The binder studied here covers a patch of 6-pyruvoyl tetrahydrobiopterin synthase from Thermoproteota where hydrophobic side chains on a short helix, a strand and a loop lie among charged helical residues. Nothing here has been made or assayed: structures and outcomes alike are computed.

Target: MGATVKRITRIGIEGLRFESIHYTPDSPRSQLHGHTFKVDIVVEGEPDSSGMIIDFRRLRKIVESIIAEWDQAVIMPLKDKEHIKISGPFNVKHVLIPFNTATTENIACTLLEKLLNRLKREDDVYPRLHSVLVRVWESYDRYAECIGELK

Starting binder: SLEYYRLRVASITTVAQLKQLLYILLIILEDMTPELEKAMVRYVYILDKMEDIEKRNPDAKKDPEYRRLRKQAKKARAVFDRAFKKFEKLQQ

Backbone model:
């Protein structure tokens, strides 16, 4: 047995936010409503020679670039876009998601998939990642998590 | 590569798989043209309605509404293919 044990570590960033409007498949039918969504990210992987999985600022900037498009947007399933019309004395920003419903769970999983797609470009980081978790809070006391298992 | 996904769209035969592939494209494609986005929206809308019929009717292919949607899906697919090809050229 060698002198060392392979180490897997976790790092996280918290408190990223975006404000968006959505609706959910409730009974009775959900009103169109808004939240300040809080996003936390946890990354698990093998540290590099400097002892890091990925620089915290680097990770935060990647996540910020994704959620910036979500801020002040109406989040809806791609399948719903054709028959939803919103107009008035304002601009409308849409975020289309690849799920049948825009639940907090599906919002978290959409963010996870976009984050994974961006992290795949980080050749010095991605091969060492074991998992990525996205946590989305829709209120001070309620959240959903989506976990991507890479190894 | 974009060519890989174009070929997968061509080989897929089920409504559910095709809808799923378009969802994957929504995640991975950046800076979609308005033309491509509109084509995807229209196509997924039709596929979703077809899938709903399949879920409630094991003989969906005999359903008159399903047959009408399938004709619409062929048209929407052609629009999508043209838009995707234009988008692919812009990425080169």
């Amino acid at each position: 047995m060698g002198a060392t044990v392979k180490r897997i570590t976790r790092i996280g960033i918290e408190g990223l936010r975006f404000e968006s409007i959505h609706y959910t498949p409730d009974s009775p039918r959900s009103q169109l409503h808004g939240h300040t969504f809080k996003v936390d990210i946890v990354v698990e992987g093998e540290p590099d020679s400097s002892g890091m999985i990925i620089d915290f600022r680097r990770l935060r900037k990647i996540v910020e670039s994704i959620i910036a498009e979500w801020d002040q947007a109406v989040i809806m399933p791609l399948k719903d876009k054709e028959h939803i019309k919103i107009s008035g004395p304002f601009n409308v920003k849409h975020v289309l998601i690849p799920f049948n419903t825009a639940t907090t769970e599906n919002i978290a999983c959409t963010l996870l998939e976009k984050l994974l797609n961006r992290l795949k470009r980080e050749d010095d980081v991605y091969p060492r990642l074991h998992s990525v978790l996205v946590r989305v809070w829709e209120s001070y006391d309620r959240y959903a998590e989506c976990i991507g298992e890479l190894k | 590569s974009l060519e890989y996904y174009r070929l997968r769209v061509a080989s897929i035969t089920t409504v559910a798989q095709l809808k799923q592939l378009l969802y994957i494209l929504l995640i991975i494609l950046e800076d979609m043209t308005p033309e491509l986005e509109k084509a995807m929206v229209r196509y997924v809308y039709i596929l979703d309605k077809m899938e709903d019929i399949e879920k409630r009717n094991p003989d969906a292919k005999k359903d008159p509404e399903y047959r009408r949607l399938r004709k619409q899906a062929k048209k929407a697919r052609a629009v999508f293919d043209r838009a995707f090809k234009k988008f692919e050229k812009l990425q080169q």

The binder meets this patch mainly with its second and third helices. Mutations always refer to the binder and are made on the current lead, initially the starting sequence.

Problem. Is E37->K predicted to bind more tightly or more loosely than the current lead?

Solution. Much more loosely. E37, on helix 3, rests against target L96, and the lysine design cannot be placed reliably. Charge reversal may matter, though that contact alone doesn't explain the loss.

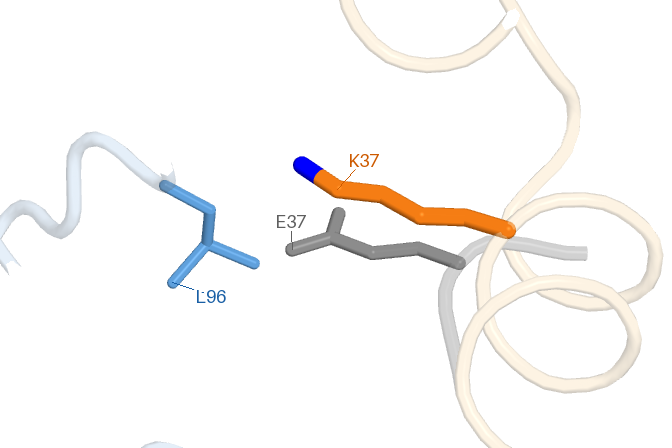
E37->K near target L96, with the old side chain gray, the new one orange and the target blue. In every panel, a dashed line is a polar contact in that particular model; the text counts only contacts that most of the models share.

Problem. Consider Y23->V. Does it raise, lower or preserve predicted binding?

Solution. It lowers it sharply, leaving no dependable pose. Y23, on helix 2, lies against target L78 and P98 and hydrogen-bonds to N100. Valine has neither the reach nor the hydroxyl, which probably explains the drop.

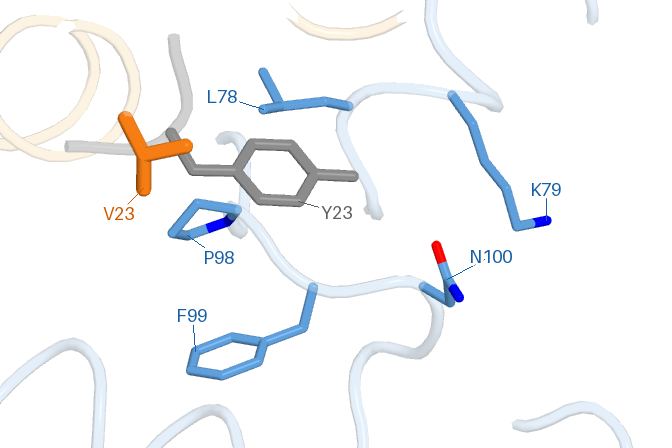
Y23->V beside target L78, P98 and N100.

Problem. True or false: Y23->M/V44->Q/Y45->S strengthens predicted binding.

Solution. False; it gets far weaker, and the pose is uncertain. Besides Y23, this alters helix 3, where V44 touches target L78 and K79, and Y45 touches E82 and H83. Losing both aromatic rings may be costly, but no mutation is isolated.

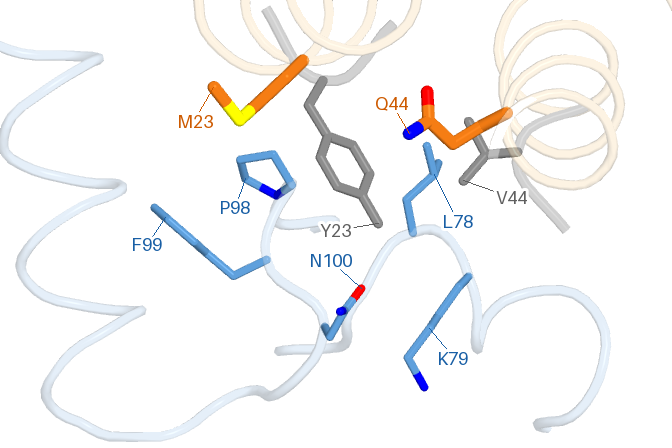
Y23->M and V44->Q near target L78, K79, P98 and N100.

Problem. Judge I27->Y: does predicted binding drop?

Solution. Yes, steeply. I27, on helix 2, nestles against target P98, E113 and K114. The tyrosine design finds no convincing placement, suggesting too little room for the ring.

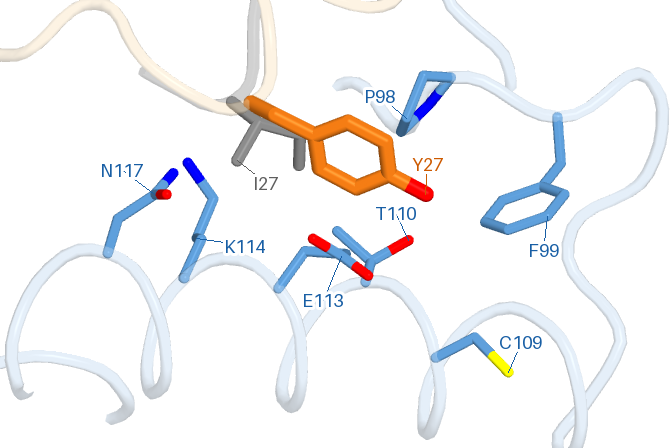
I27->Y among target P98, E113 and K114.

Problem. Does Y23->V/E30->W/R42->Y give better predicted affinity than the current lead?

Solution. No, far poorer, with no trustworthy pose. The mutations remove the charges behind two salt bridges, binder E30 to target R121 and binder R42 to target E82. Since Y23->V is damaging alone, their cost remains unknown.

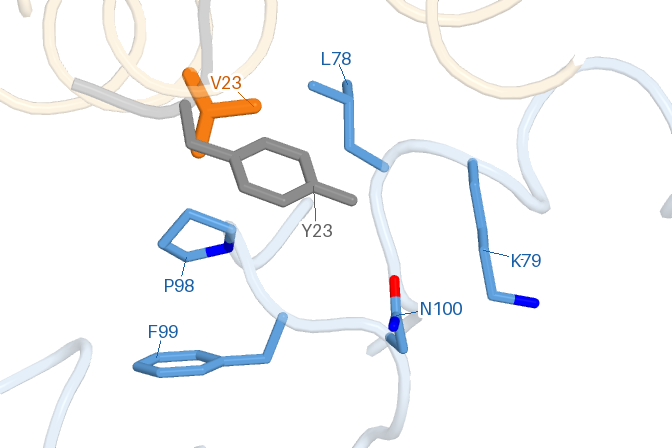
Y23->V near target L78, P98 and N100.

Problem. Is E30->D/R42->K/Y45->F a tighter or a looser binder in the model?

Solution. Looser, and its position is unresolved. Both charges and the ring survive, but aspartate is shorter, lysine has fewer hydrogen-bond donors and phenylalanine lacks a hydroxyl. Exact geometry may matter around target R121, E82 or H83.

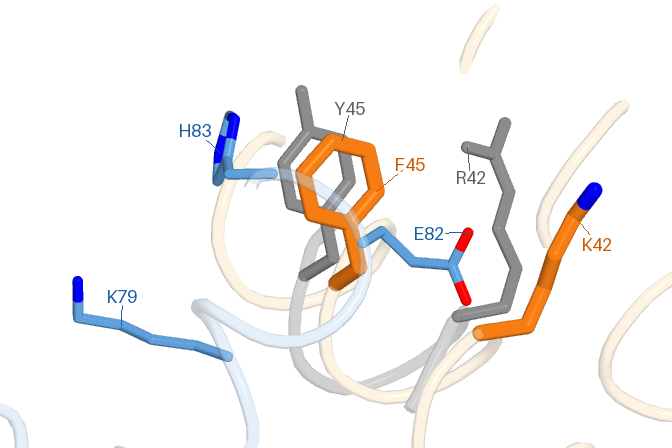
Y45->F and R42->K beside target E82 and H83.

Problem. Consider Y23->Q/E30->V/Y45->K. What happens to predicted binding?

Solution. It falls heavily, and no clear pose emerges. Both tyrosines give way to flexible polar chains, while valine in the binder's loop cannot form a salt bridge with target R121. Any of these could contribute.

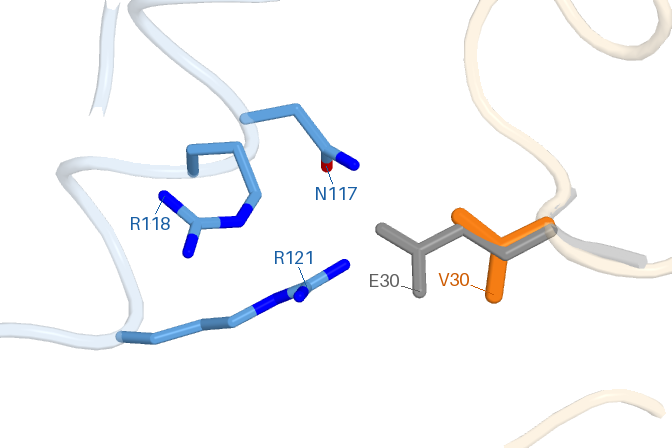
E30->V laid onto the current lead's pose, near target R118 and R121.

Problem. True or false: K19->E/E37->R/Y45->E improves computed binding.

Solution. False; it weakens greatly, with no reliable placement. K19, on helix 2, hydrogen-bonds to target N100 in the current lead. Its charge and that of E37 are reversed, and E45 would bring an acid near target E82, plausibly causing repulsion.

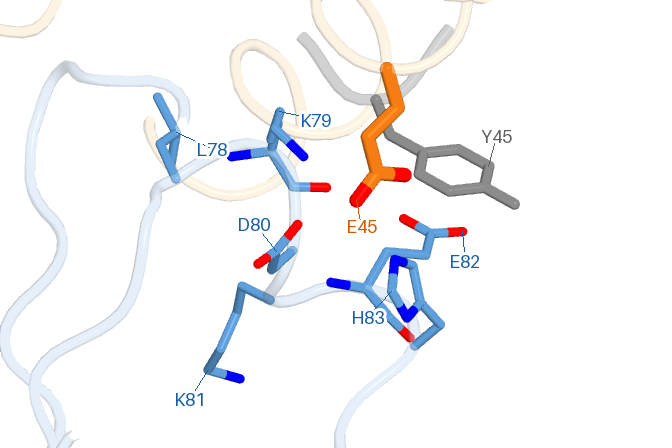
Y45->E laid onto the current lead's pose, near target E82 and H83.

Problem. Judge V44->A: is binding expected to drop?

Solution. No, it climbs, and this design becomes the current lead. Valine touches target L78 and K79, whereas alanine keeps only L78. Lost contact doesn't explain a gain, but alanine favors helices and may let helix 3 settle more comfortably.

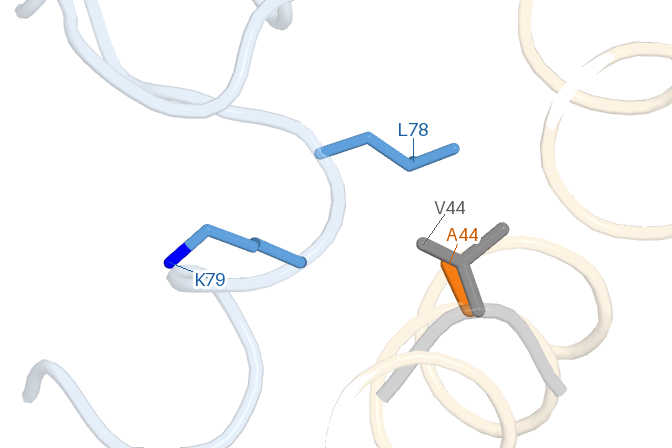
V44->A beside target L78 and K79.

Problem. Does I24->E/V41->Y/Q72->E give better predicted affinity than the current lead?

Solution. No, much poorer, and the pose is undetermined. V41, on helix 3, lies against target L78, K81 and E82, while I24 and Q72 make no lasting target contact. The design adds bulk and negative charge together, and the contacts don't reveal the cause.

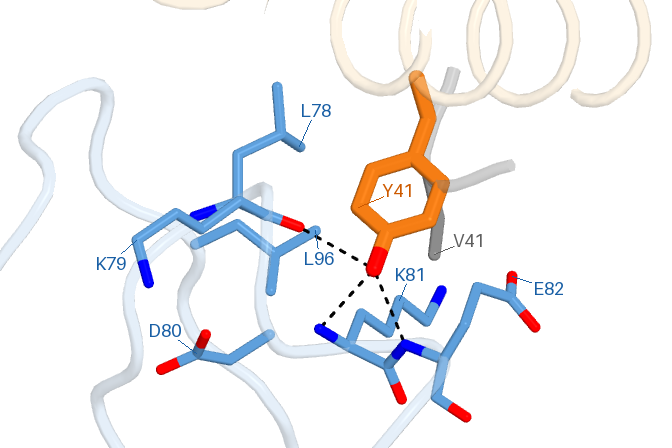
V41->Y near target L78, K81, E82 and L96.

Problem. Is L22->Y predicted to be a tighter or a looser binder?

Solution. Far looser, with no credible pose. L22, on helix 2, only grazes target L78, so there is little contact to lose. The larger ring may crowd the interface or disturb the binder's own packing.

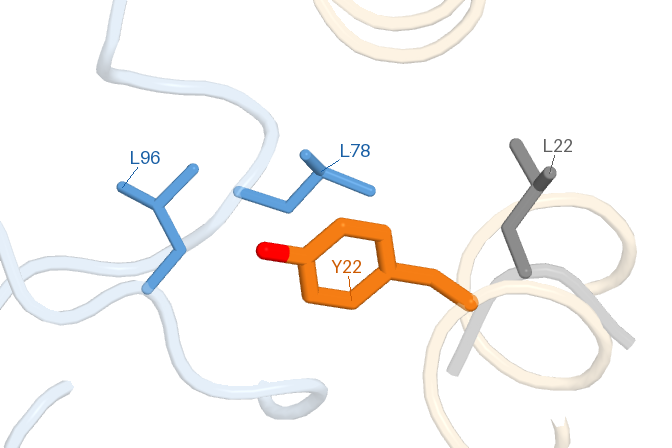
L22->Y near target L78 and L96.

Problem. Consider Y23->V/L26->F/E37->D. Does predicted binding rise, fall or hold?

Solution. It falls a long way, leaving the placement unclear. Binder L26 fits against target L78, L96, I97 and P98, and its backbone hydrogen-bonds to K114. Phenylalanine might crowd that site and aspartate fall short of L96, but Y23->V could account for the loss by itself.

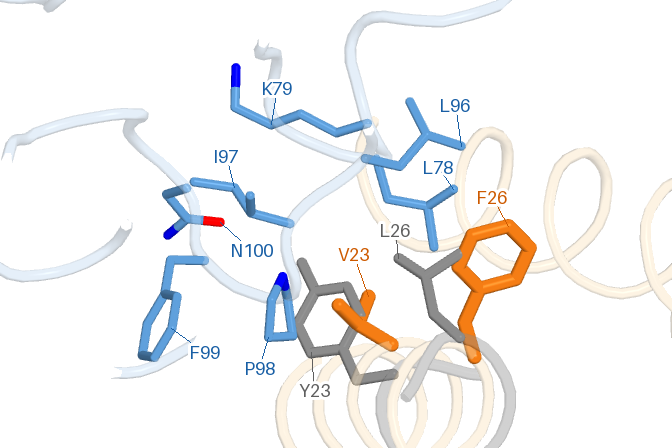
L26->F and Y23->V near target L78, L96, I97 and P98.

Problem. True or false: T14->D/Y43->F/D81->N strengthens modelled binding.

Solution. True, it improves, and all three mutations carry forward in the current lead. These positions, in a loop, helix 3 and helix 4, make no steady target contact before or after. Target L78 gains contact with binder M40 and loses it with V41, hinting at a small repositioning, but the contacts don't explain the gain.

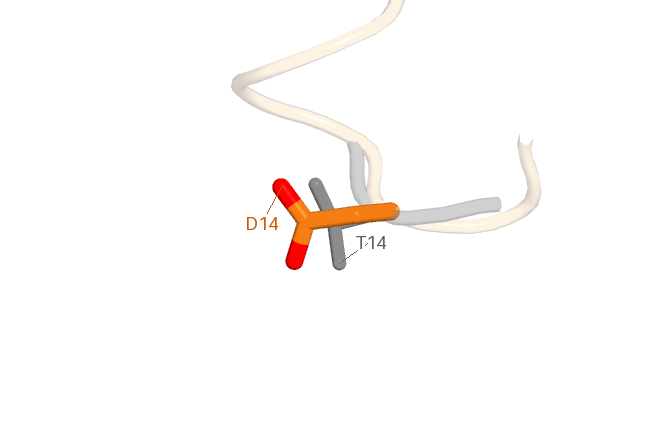
T14->D, with no target residue close enough to draw.

Problem. Judge Y23->G/R42->E/Y45->L: does computed binding drop?

Solution. Yes, it drops, though a pose survives. G23 only brushes target P98, and target N100 loses its hydrogen bonds to binder positions 23 and 19. E42 gives up the salt bridge to target E82, while L45 keeps E82 but loses H83. A new hydrogen bond from binder E37 to target H94 apparently cannot compensate.

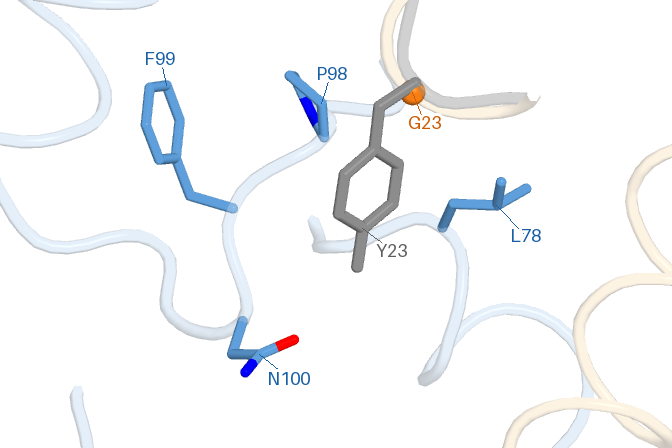
Y23->G near target L78, P98 and N100.

Problem. Does Y23->V/V41->D/Y45->V offer better predicted affinity than the current lead?

Solution. No, far poorer, and the model cannot settle on a pose. Both tyrosines shrink, and aspartate replaces a valine touching target K81 and E82. Repulsion from E82 is possible, but Y23->V again obscures the other effects.

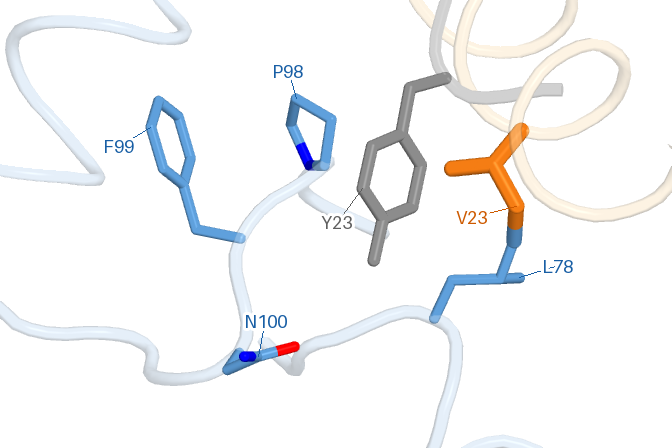
Y23->V beside target L78, P98 and N100.

Problem. Is I28->F/R42->N/Y45->H expected to bind more tightly or more loosely?

Solution. Much more loosely, without a dependable placement. Phenylalanine enlarges binder I28, which meets target N117 in the starting design. Asparagine cannot keep the salt bridge to target E82, and histidine offers E82 and H83 a smaller ring. Their shares cannot be separated.

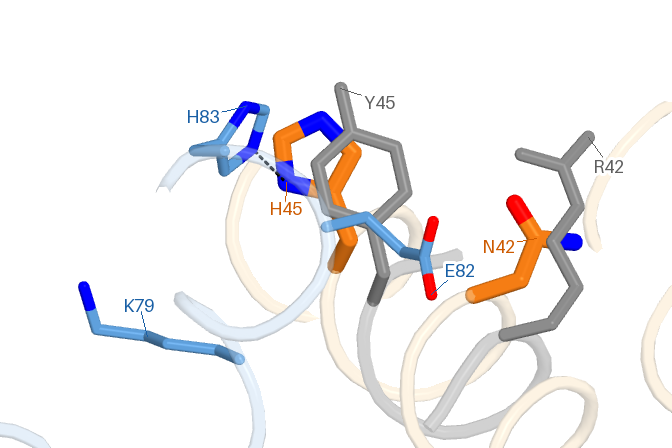
Y45->H and R42->N beside target E82 and H83.

Problem. Consider I24->E/V41->Y/Q72->E on the current lead. Does it raise, lower or preserve predicted binding?

Solution. It raises it, and the mutations are kept. V41 touches target K81 and E82; Y41 also reaches L78 and L96, and binder R42 now lies against E82. E24 and E72 make no lasting target contact. The ring's wider coverage is a plausible cause, though it is not isolated. The same mutations fare badly before T14->D/Y43->F/D81->N is present, so their predicted value depends on the background.

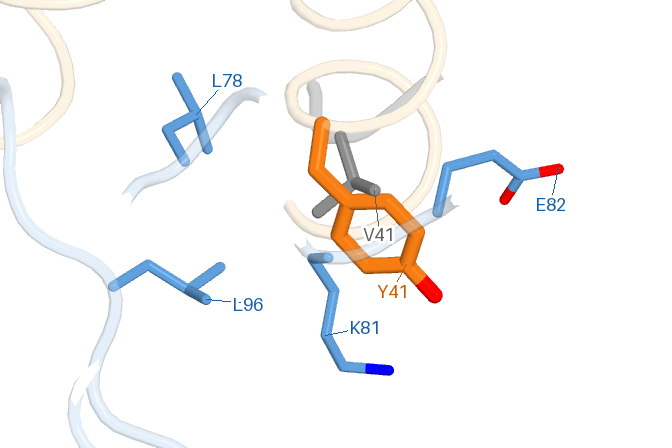
V41->Y against target L78, K81, E82 and L96.

This last design is the best overall, with a confidently modelled interface and far better predicted binding than the start. It carries T14->D/I24->E/V41->Y/Y43->F/V44->A/Q72->E/D81->N.

Final binder: SLEYYRLRVASITDVAQLKQLLYELLIILEDMTPELEKAMYRFAYILDKMEDIEKRNPDAKKDPEYRRLRKEAKKARAVFNRAFKKFEKLQQ

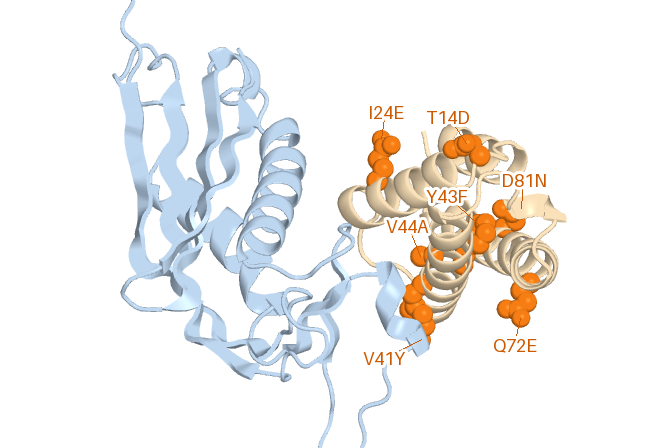
The final complex, with the target pale blue, the binder pale orange and side chains that differ from the start as orange spheres.

What does this target want? The predictions favor hydrophobic cover over target L78 and the stretch from L96 to F99. On binder helix 2, that means tyrosine at 23, which also hydrogen-bonds to target N100, and aliphatic side chains at 22, 26 and 27. On helix 3, it means methionine at 40, a small alanine at 44 and, in the right background, tyrosine at 41. Binder Y45 covers target E82 and H83; every design replacing it scores worse, though always with other mutations present.

Around this core, the favored design pairs binder E30 with target R118 and R121, binder R42 with target E82, and binder D48 with target K79. It also keeps binder K19 bonded to target N100 and binder E37 against target L96. The predictions argue against replacing Y23, putting tyrosine at 22 or 27, or putting lysine at 37, and they favor retesting a rejected combination once the rest of the binder has changed.